Designing a minibinder against a DUF4258 domain-containing protein

How can a small helical protein cover a surface that mixes oily side chains with charges of both signs? Burying hydrophobic groups pays, but charged groups need either water or a partner. The target, a DUF4258 domain-containing protein from a Candidatus Woesearchaeota archaeon, poses this problem across helices, strands and loops. All structures and binding effects here are inferred by computation rather than observed.

Target: MSEHIARTYVSAYRGRLYPTKAAVRELLDLGLRLEDCVRILEDGYAPRKRKKGTVERWLDRGKKTYNVVAARSCDALGEGIWLVIHVGCFTRHRLRLRRKHGEER

Starting binder, 80 residues: MSKFLIELIKIYKDAKEVRKEIDKQMDEETEKYLKSGFSKENYAKFKRKYDKLKEARKTIEHWMDIIWQDIKEEIEKELQ

Predicted starting complex, target first:
């Protein structure tokens, strides 16, 4: 795999991707790499709107949803740094969306 | 010093701190095993945790190497 993984260009955001300390821990716990974050950021969908300079993307894989939050950090040199500030994974269950909405009101 | 270089150095320092935390956890797991008795079950428990930490350590070192290369390149740009 390329040595430029940390320098991977996220085309939608035009910048290099690096993790924060918190994101490093999360990536390691999940067994994910920054390449996975690039995939989530490029292929995922936005569950909600974020403040300017912050993006959140979710990517569904089977019953699991992976999420990444990245924030623009520094662009003093004409190149952006995007910091992955959160990486997560949760199992989509079942009942929260349809059952709560349709059955419980 | 540019803000970009300052940010890279902070990122590098943070990764190094995570590596230190992994090293501490590996030492703790080793100590737990040494105090637990040397059954096959205790060794298997230890090995699973230790190997996971070892792989995490390799991953963090790889990221640190990439960040370090980015730092060196940025310094060279500033020196022209």

Each variant is made from, and compared with, the working design, meaning the best so far. Residues are the binder's unless marked as the target's.

Q: What is the expected effect of A56->N on binding?

A: It is expected to enhance binding, and joins the working design. Both side chains rest on target L28 from helix 2, and I11 now reaches target I81. The larger asparagine may fit more snugly.

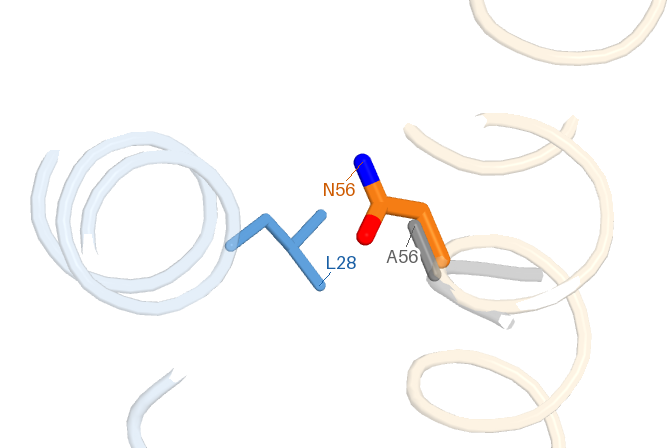
A56->N beside target L28, with the old side chain gray, the new one orange and target residues blue. Only one of the repeated predictions is pictured each time, with dashes for its possible hydrogen bonds; only those that persist from model to model count as bonds in the text.

Q: Say we engineer D70->K into the binder. Gain, loss, or no real change?

A: A large predicted loss. D70, in helix 2, forms salt bridges with target R7 and R16 and hydrogen-bonds to target Y18. Lysine yields no reliable placement, probably because the arginines repel it.

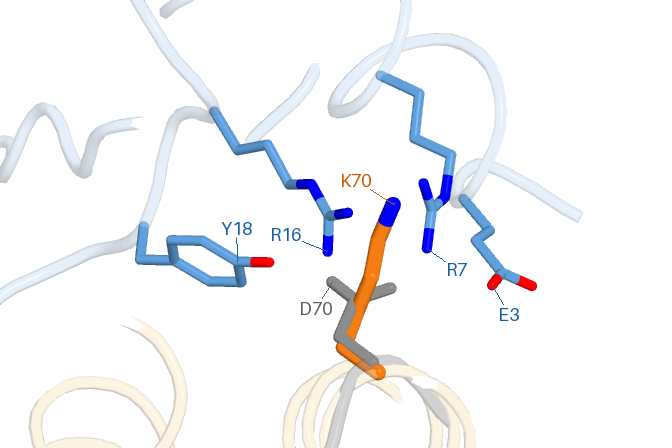
D70->K laid onto the earlier pose, with target R7, R16 and Y18.

Q: Does K77->E do anything to binding?

A: Not really; it is predicted to be neutral. Neither side chain keeps a lasting hold on the target from this end of helix 2, so K77 stays.

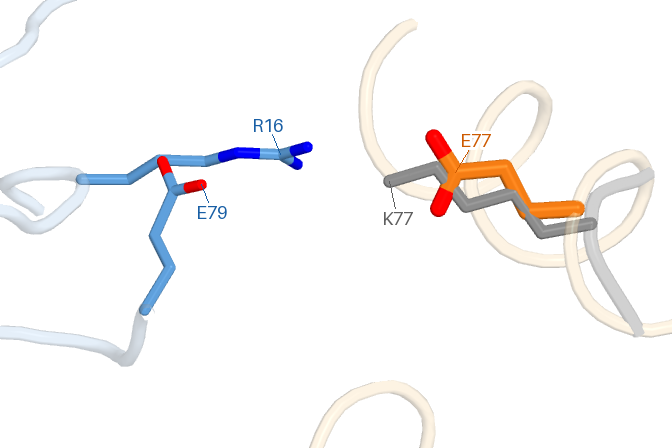
K77->E with target R16 and E79.

Q: Does I22->A disrupt association with the target?

A: No, modelled association is essentially unaffected. I22, in helix 1, only grazes target L28, and I60 takes up that contact in the variant. I22 stays.

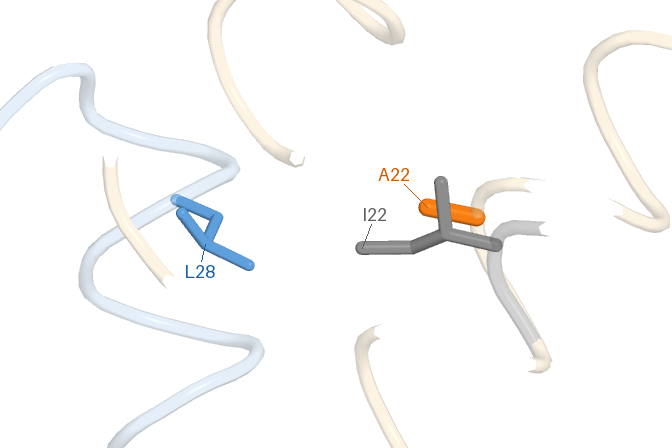
I22->A with target L28.

Q: How would E17->W change engagement with the target?

A: It weakens predicted engagement. Tryptophan lies against target K21 and R25, but helix 1 loses two salt bridges, E17 to target K21 and E21 to target R25. Packing apparently cannot replace charge pairing here.

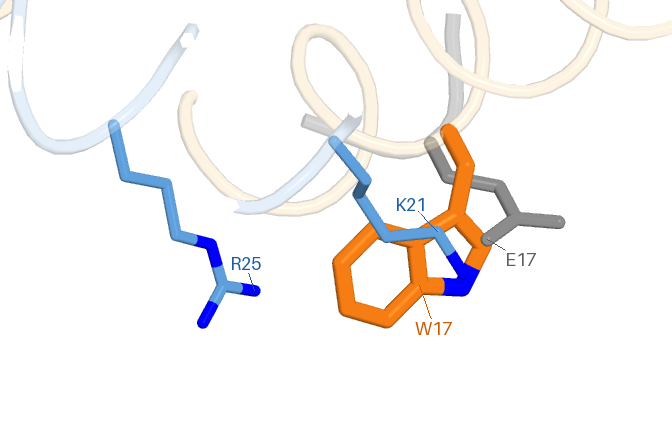
E17->W with target K21 and R25.

Q: What should we expect from L8->I/V18->I/I66->Y/D70->N?

A: Diminished binding, by prediction. The pose shifts, I18 adds contact with target R25, and Y66 meets target Y18. However, I8 loses target I81, and uncharged N70 keeps its hydrogen bond but neither salt bridge. The missing charge is a suspect, though four simultaneous substitutions prevent a verdict.

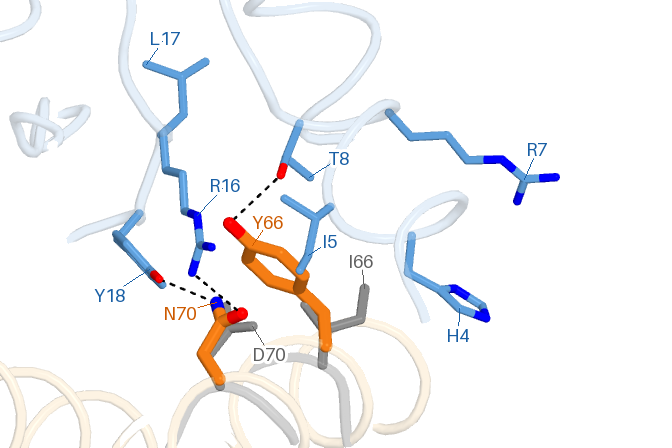
I66->Y and D70->N with target residues including R7, R16 and Y18.

Q: Suppose we build in V18->D. Gain, loss, or no real change?

A: A large computed loss. V18, in helix 1, nestles against target K21 and V24. With aspartate the binder docks differently, pairing it with target R16, H4 and Y18. The original hydrophobic contact probably cannot accommodate a charge.

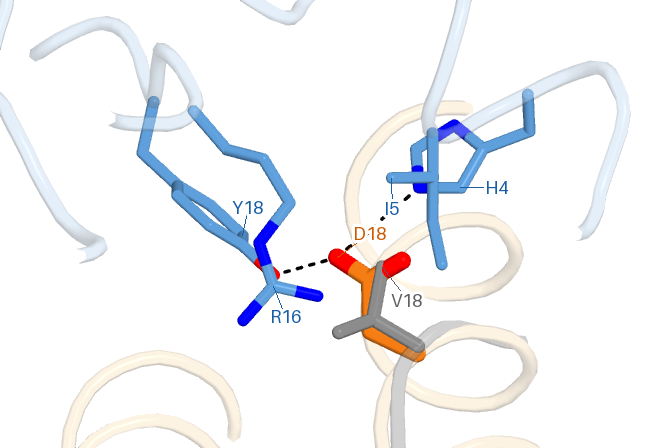
V18->D, with the old binder laid onto the new pose, near target H4, R16 and Y18.

Q: Does F4->Y/E7->S/D70->Q/K77->N affect binding at all?

A: Yes, it greatly weakens predicted binding, leaving no dependable pose. The substitutions alter F4 and E7, which cover target I81, and remove the charge of D70. Their separate costs are unknown.

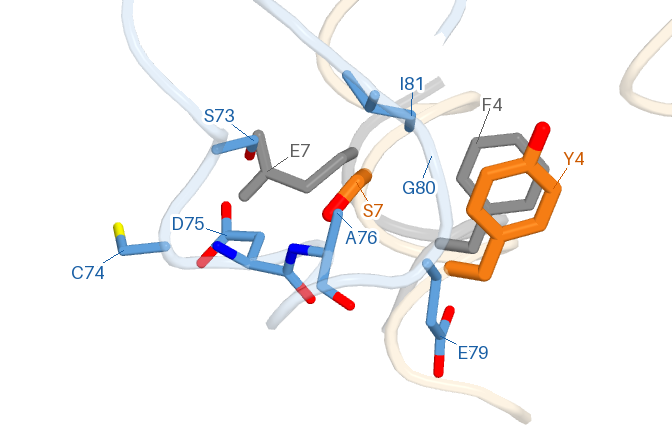
F4->Y and E7->S with target residues including S73, E79 and I81.

Q: Does E7->L disrupt association?

A: No, it promotes modelled association and is carried forward. Helix 1 gives up a hydrogen bond to target S73, and leucine merely brushes target S73, I81 and L83. F4 gains target Y18, while L8 and I11 lose some packing. Removing a charge beside hydrophobic residues may help, but the contacts alone do not explain the gain.

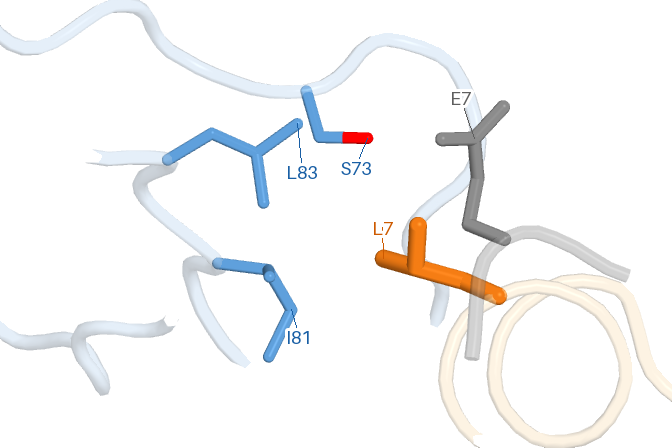
E7->L with target S73, I81 and L83.

Q: How would N56->A change engagement?

A: It weakens computed engagement. Alanine still touches target L28, but several contacts elsewhere disappear, including a hydrogen bond from K52 to that leucine's backbone. Asparagine is now preferred in two backgrounds and stays.

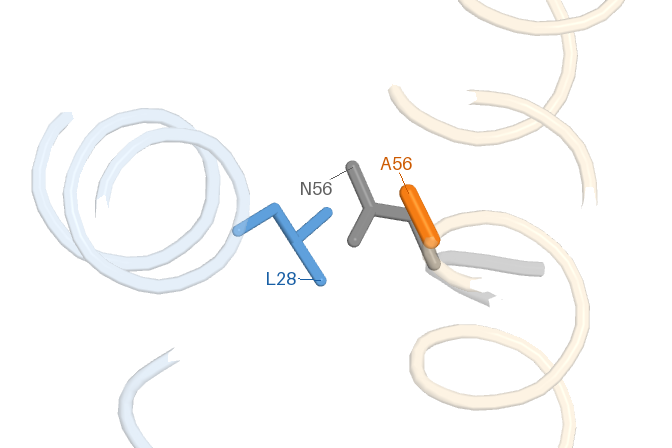
N56->A with target L28.

Q: What effect is expected from D14->A?

A: It is expected to diminish binding. Both side chains touch target K21 from helix 1, so the contacts say little. Alanine may cover less of the lysine, and it offers no opposite charge.

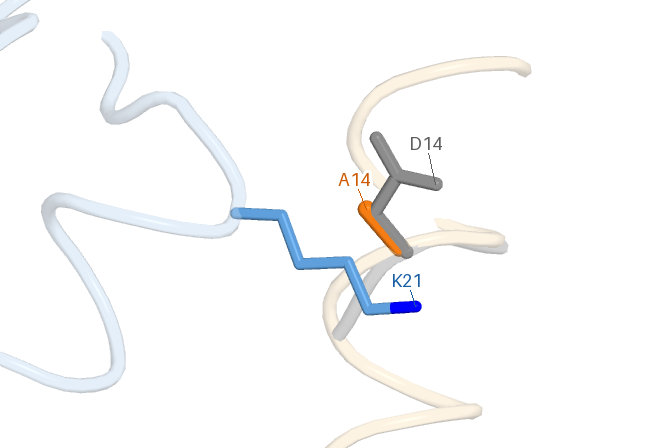
D14->A with target K21.

Q: Say we introduce F4->K/A15->Y/W63->L/I67->V. Gain, loss, or no real change?

A: A predicted gain, and all four enter the working design. In helix 1, K4 trades target R16 and Y18 for target E79 while keeping I81. Y15 packs against target P19 and V24 and hydrogen-bonds to the proline's backbone, where alanine had no lasting contact.

In helix 2, L63 keeps target V24 and exchanges target L27, L28 and R33 for P19 and L34. V67 meets target Y18, and H62 gains a hydrogen bond to target E35. The smaller leucine may make room for the tyrosine, but no substitution can be credited alone.

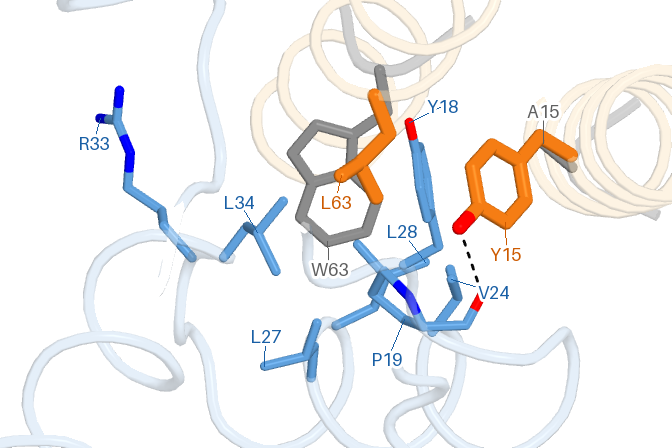
W63->L and A15->Y with target residues including P19, V24 and L34.

Q: Does E17->D make any difference to binding?

A: Not really, in the model. The shorter acid preserves the salt bridge to target K21, suggesting that charge matters more than length. E17 stays.

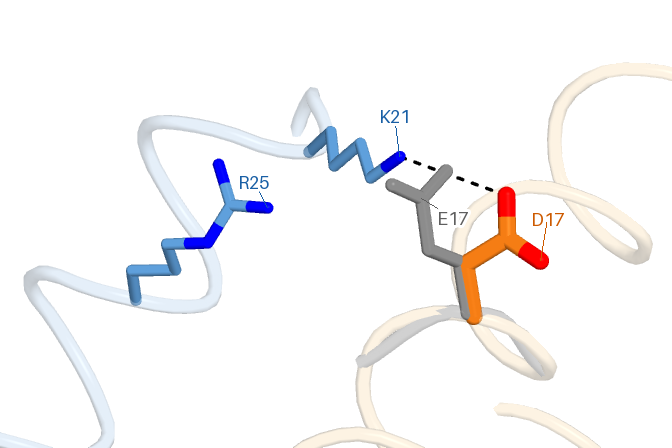
E17->D with target K21 and R25.

Q: Does K3->A disrupt association?

A: No, predicted association is about the same. At the start of helix 1, either side chain only skims the target loop around D75. K3 stays.

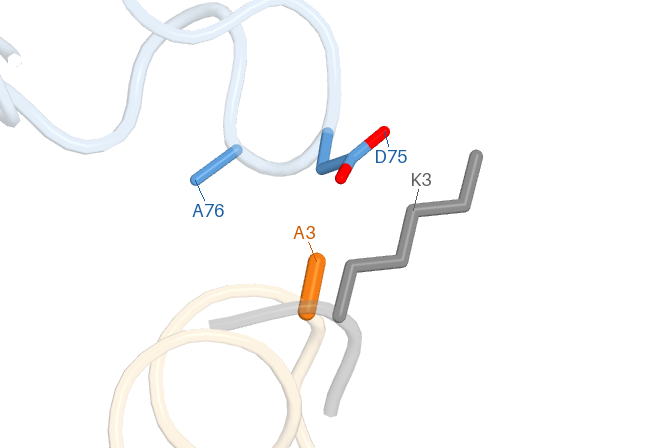
K3->A with target D75 and A76.

Q: How would D70->E change engagement?

A: It leaves predicted engagement about unchanged, and D70 stays. Glutamate loses the salt bridge to target R16 and the hydrogen bond to target Y18, which it now just grazes. Negative charge near the arginines may matter more than exact pairing.

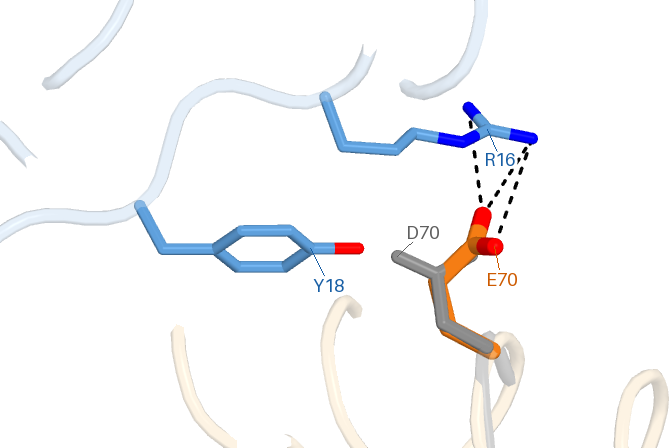
D70->E with target R16 and Y18.

Q: What is the expected effect of Y15->F/E17->D/N56->H/L63->F?

A: It is expected to diminish binding. F15 keeps its packing but lacks the hydroxyl that bonds to the backbone of target P19. F63 leaves that proline for target L27 and R33, and H56 adds a bond to the backbone of target L28. Since E17->D alone is neutral, suspicion falls on the other three.

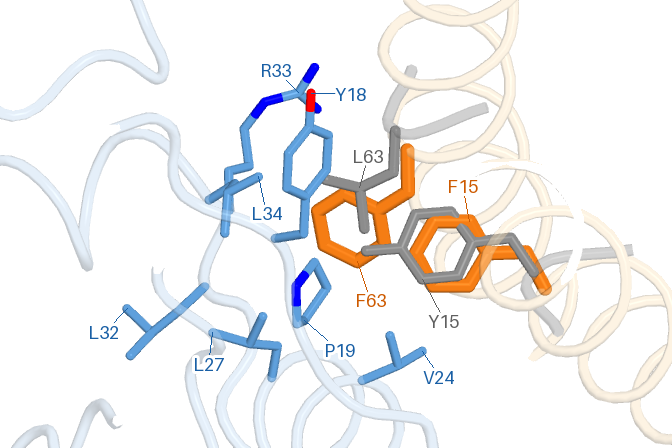
L63->F and Y15->F with target residues including P19, V24, L27 and R33.

Q: Say we put in D14->I. Gain, loss, or no real change?

A: No real change is predicted, so D14 stays. Isoleucine gives up the salt bridge that aspartate now makes with target K21 but still lies along that lysine. Given alanine's earlier loss, either charge or sufficient bulk seems to serve.

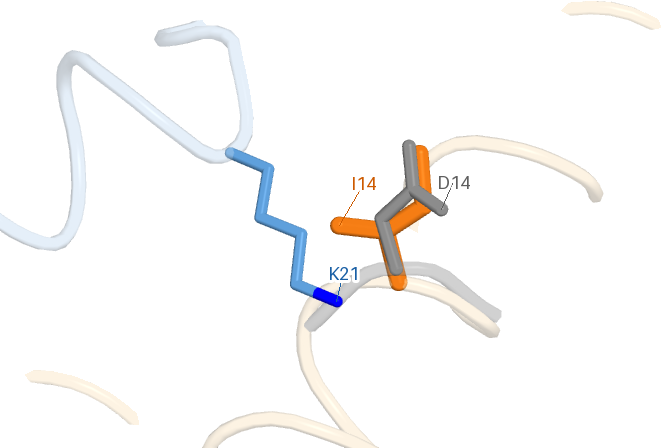
D14->I with target K21.

Q: Does K3->R/L8->A/E21->I/N56->V do anything to binding?

A: Yes, computed binding is much weaker, with no credible pose. The variant shrinks L8, which rests on target Y18, removes the salt bridge from E21 to target R25, and replaces N56 beside target L28. Any of these could contribute.

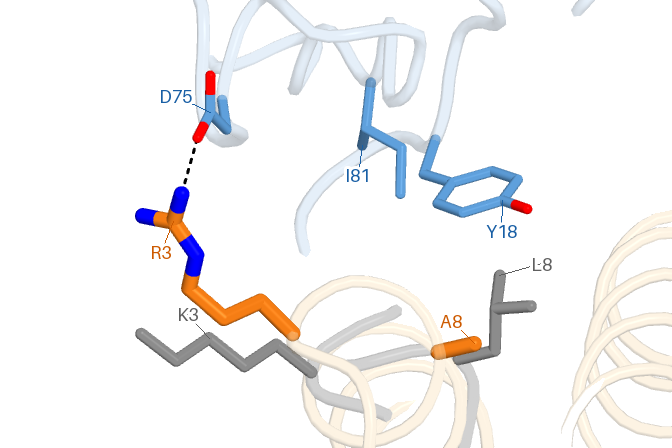
K3->R and L8->A with target Y18, D75 and I81.

Q: Does K52->M disrupt association?

A: No, modelled association is essentially unaffected, and K52 stays. Helix 2 loses the hydrogen bonds from K52 to the backbone of target L28 and from H62 to target E35, so both appear dispensable.

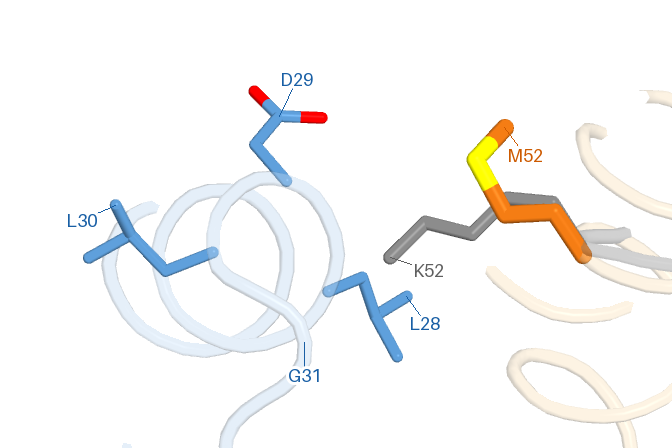
K52->M with target L28, D29, L30 and G31.

The best design carries F4->K/E7->L/A15->Y/A56->N/W63->L/I67->V. It has a confidently modelled interface and is predicted to bind far better than the start.

Final binder: MSKKLILLIKIYKDYKEVRKEIDKQMDEETEKYLKSGFSKENYAKFKRKYDKLKENRKTIEHLMDIVWQDIKEEIEKELQ

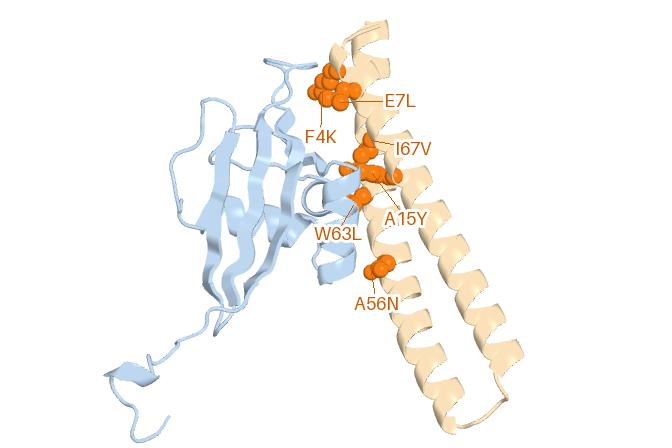
The final complex, with the target pale blue, the binder pale orange and side chains that differ from the start as orange spheres.

The predictions favor a hydrophobic center bordered by acids. L8, I11 and V67 cover target Y18, while Y15, V18 and L63 gather around target V24, with the tyrosine also bonding to the backbone of target P19. Support for Y15, L63 and V67 comes only from combined substitutions. Leucine is preferred to glutamate at position 7, beside target I81, and asparagine to alanine at 56, beside target L28.

At the border, the models favor an acid of either length at 17, facing target K21, and at 70, near target R16. E21 pairs with target R25, though it is never changed alone, and position 14 accepts aspartate or isoleucine. Positions 3, 22, 52 and 77 tolerate the substitutions tried singly. The predictions argue against lysine at 70, aspartate at 18, tryptophan at 17, and alanine at 14 or 56.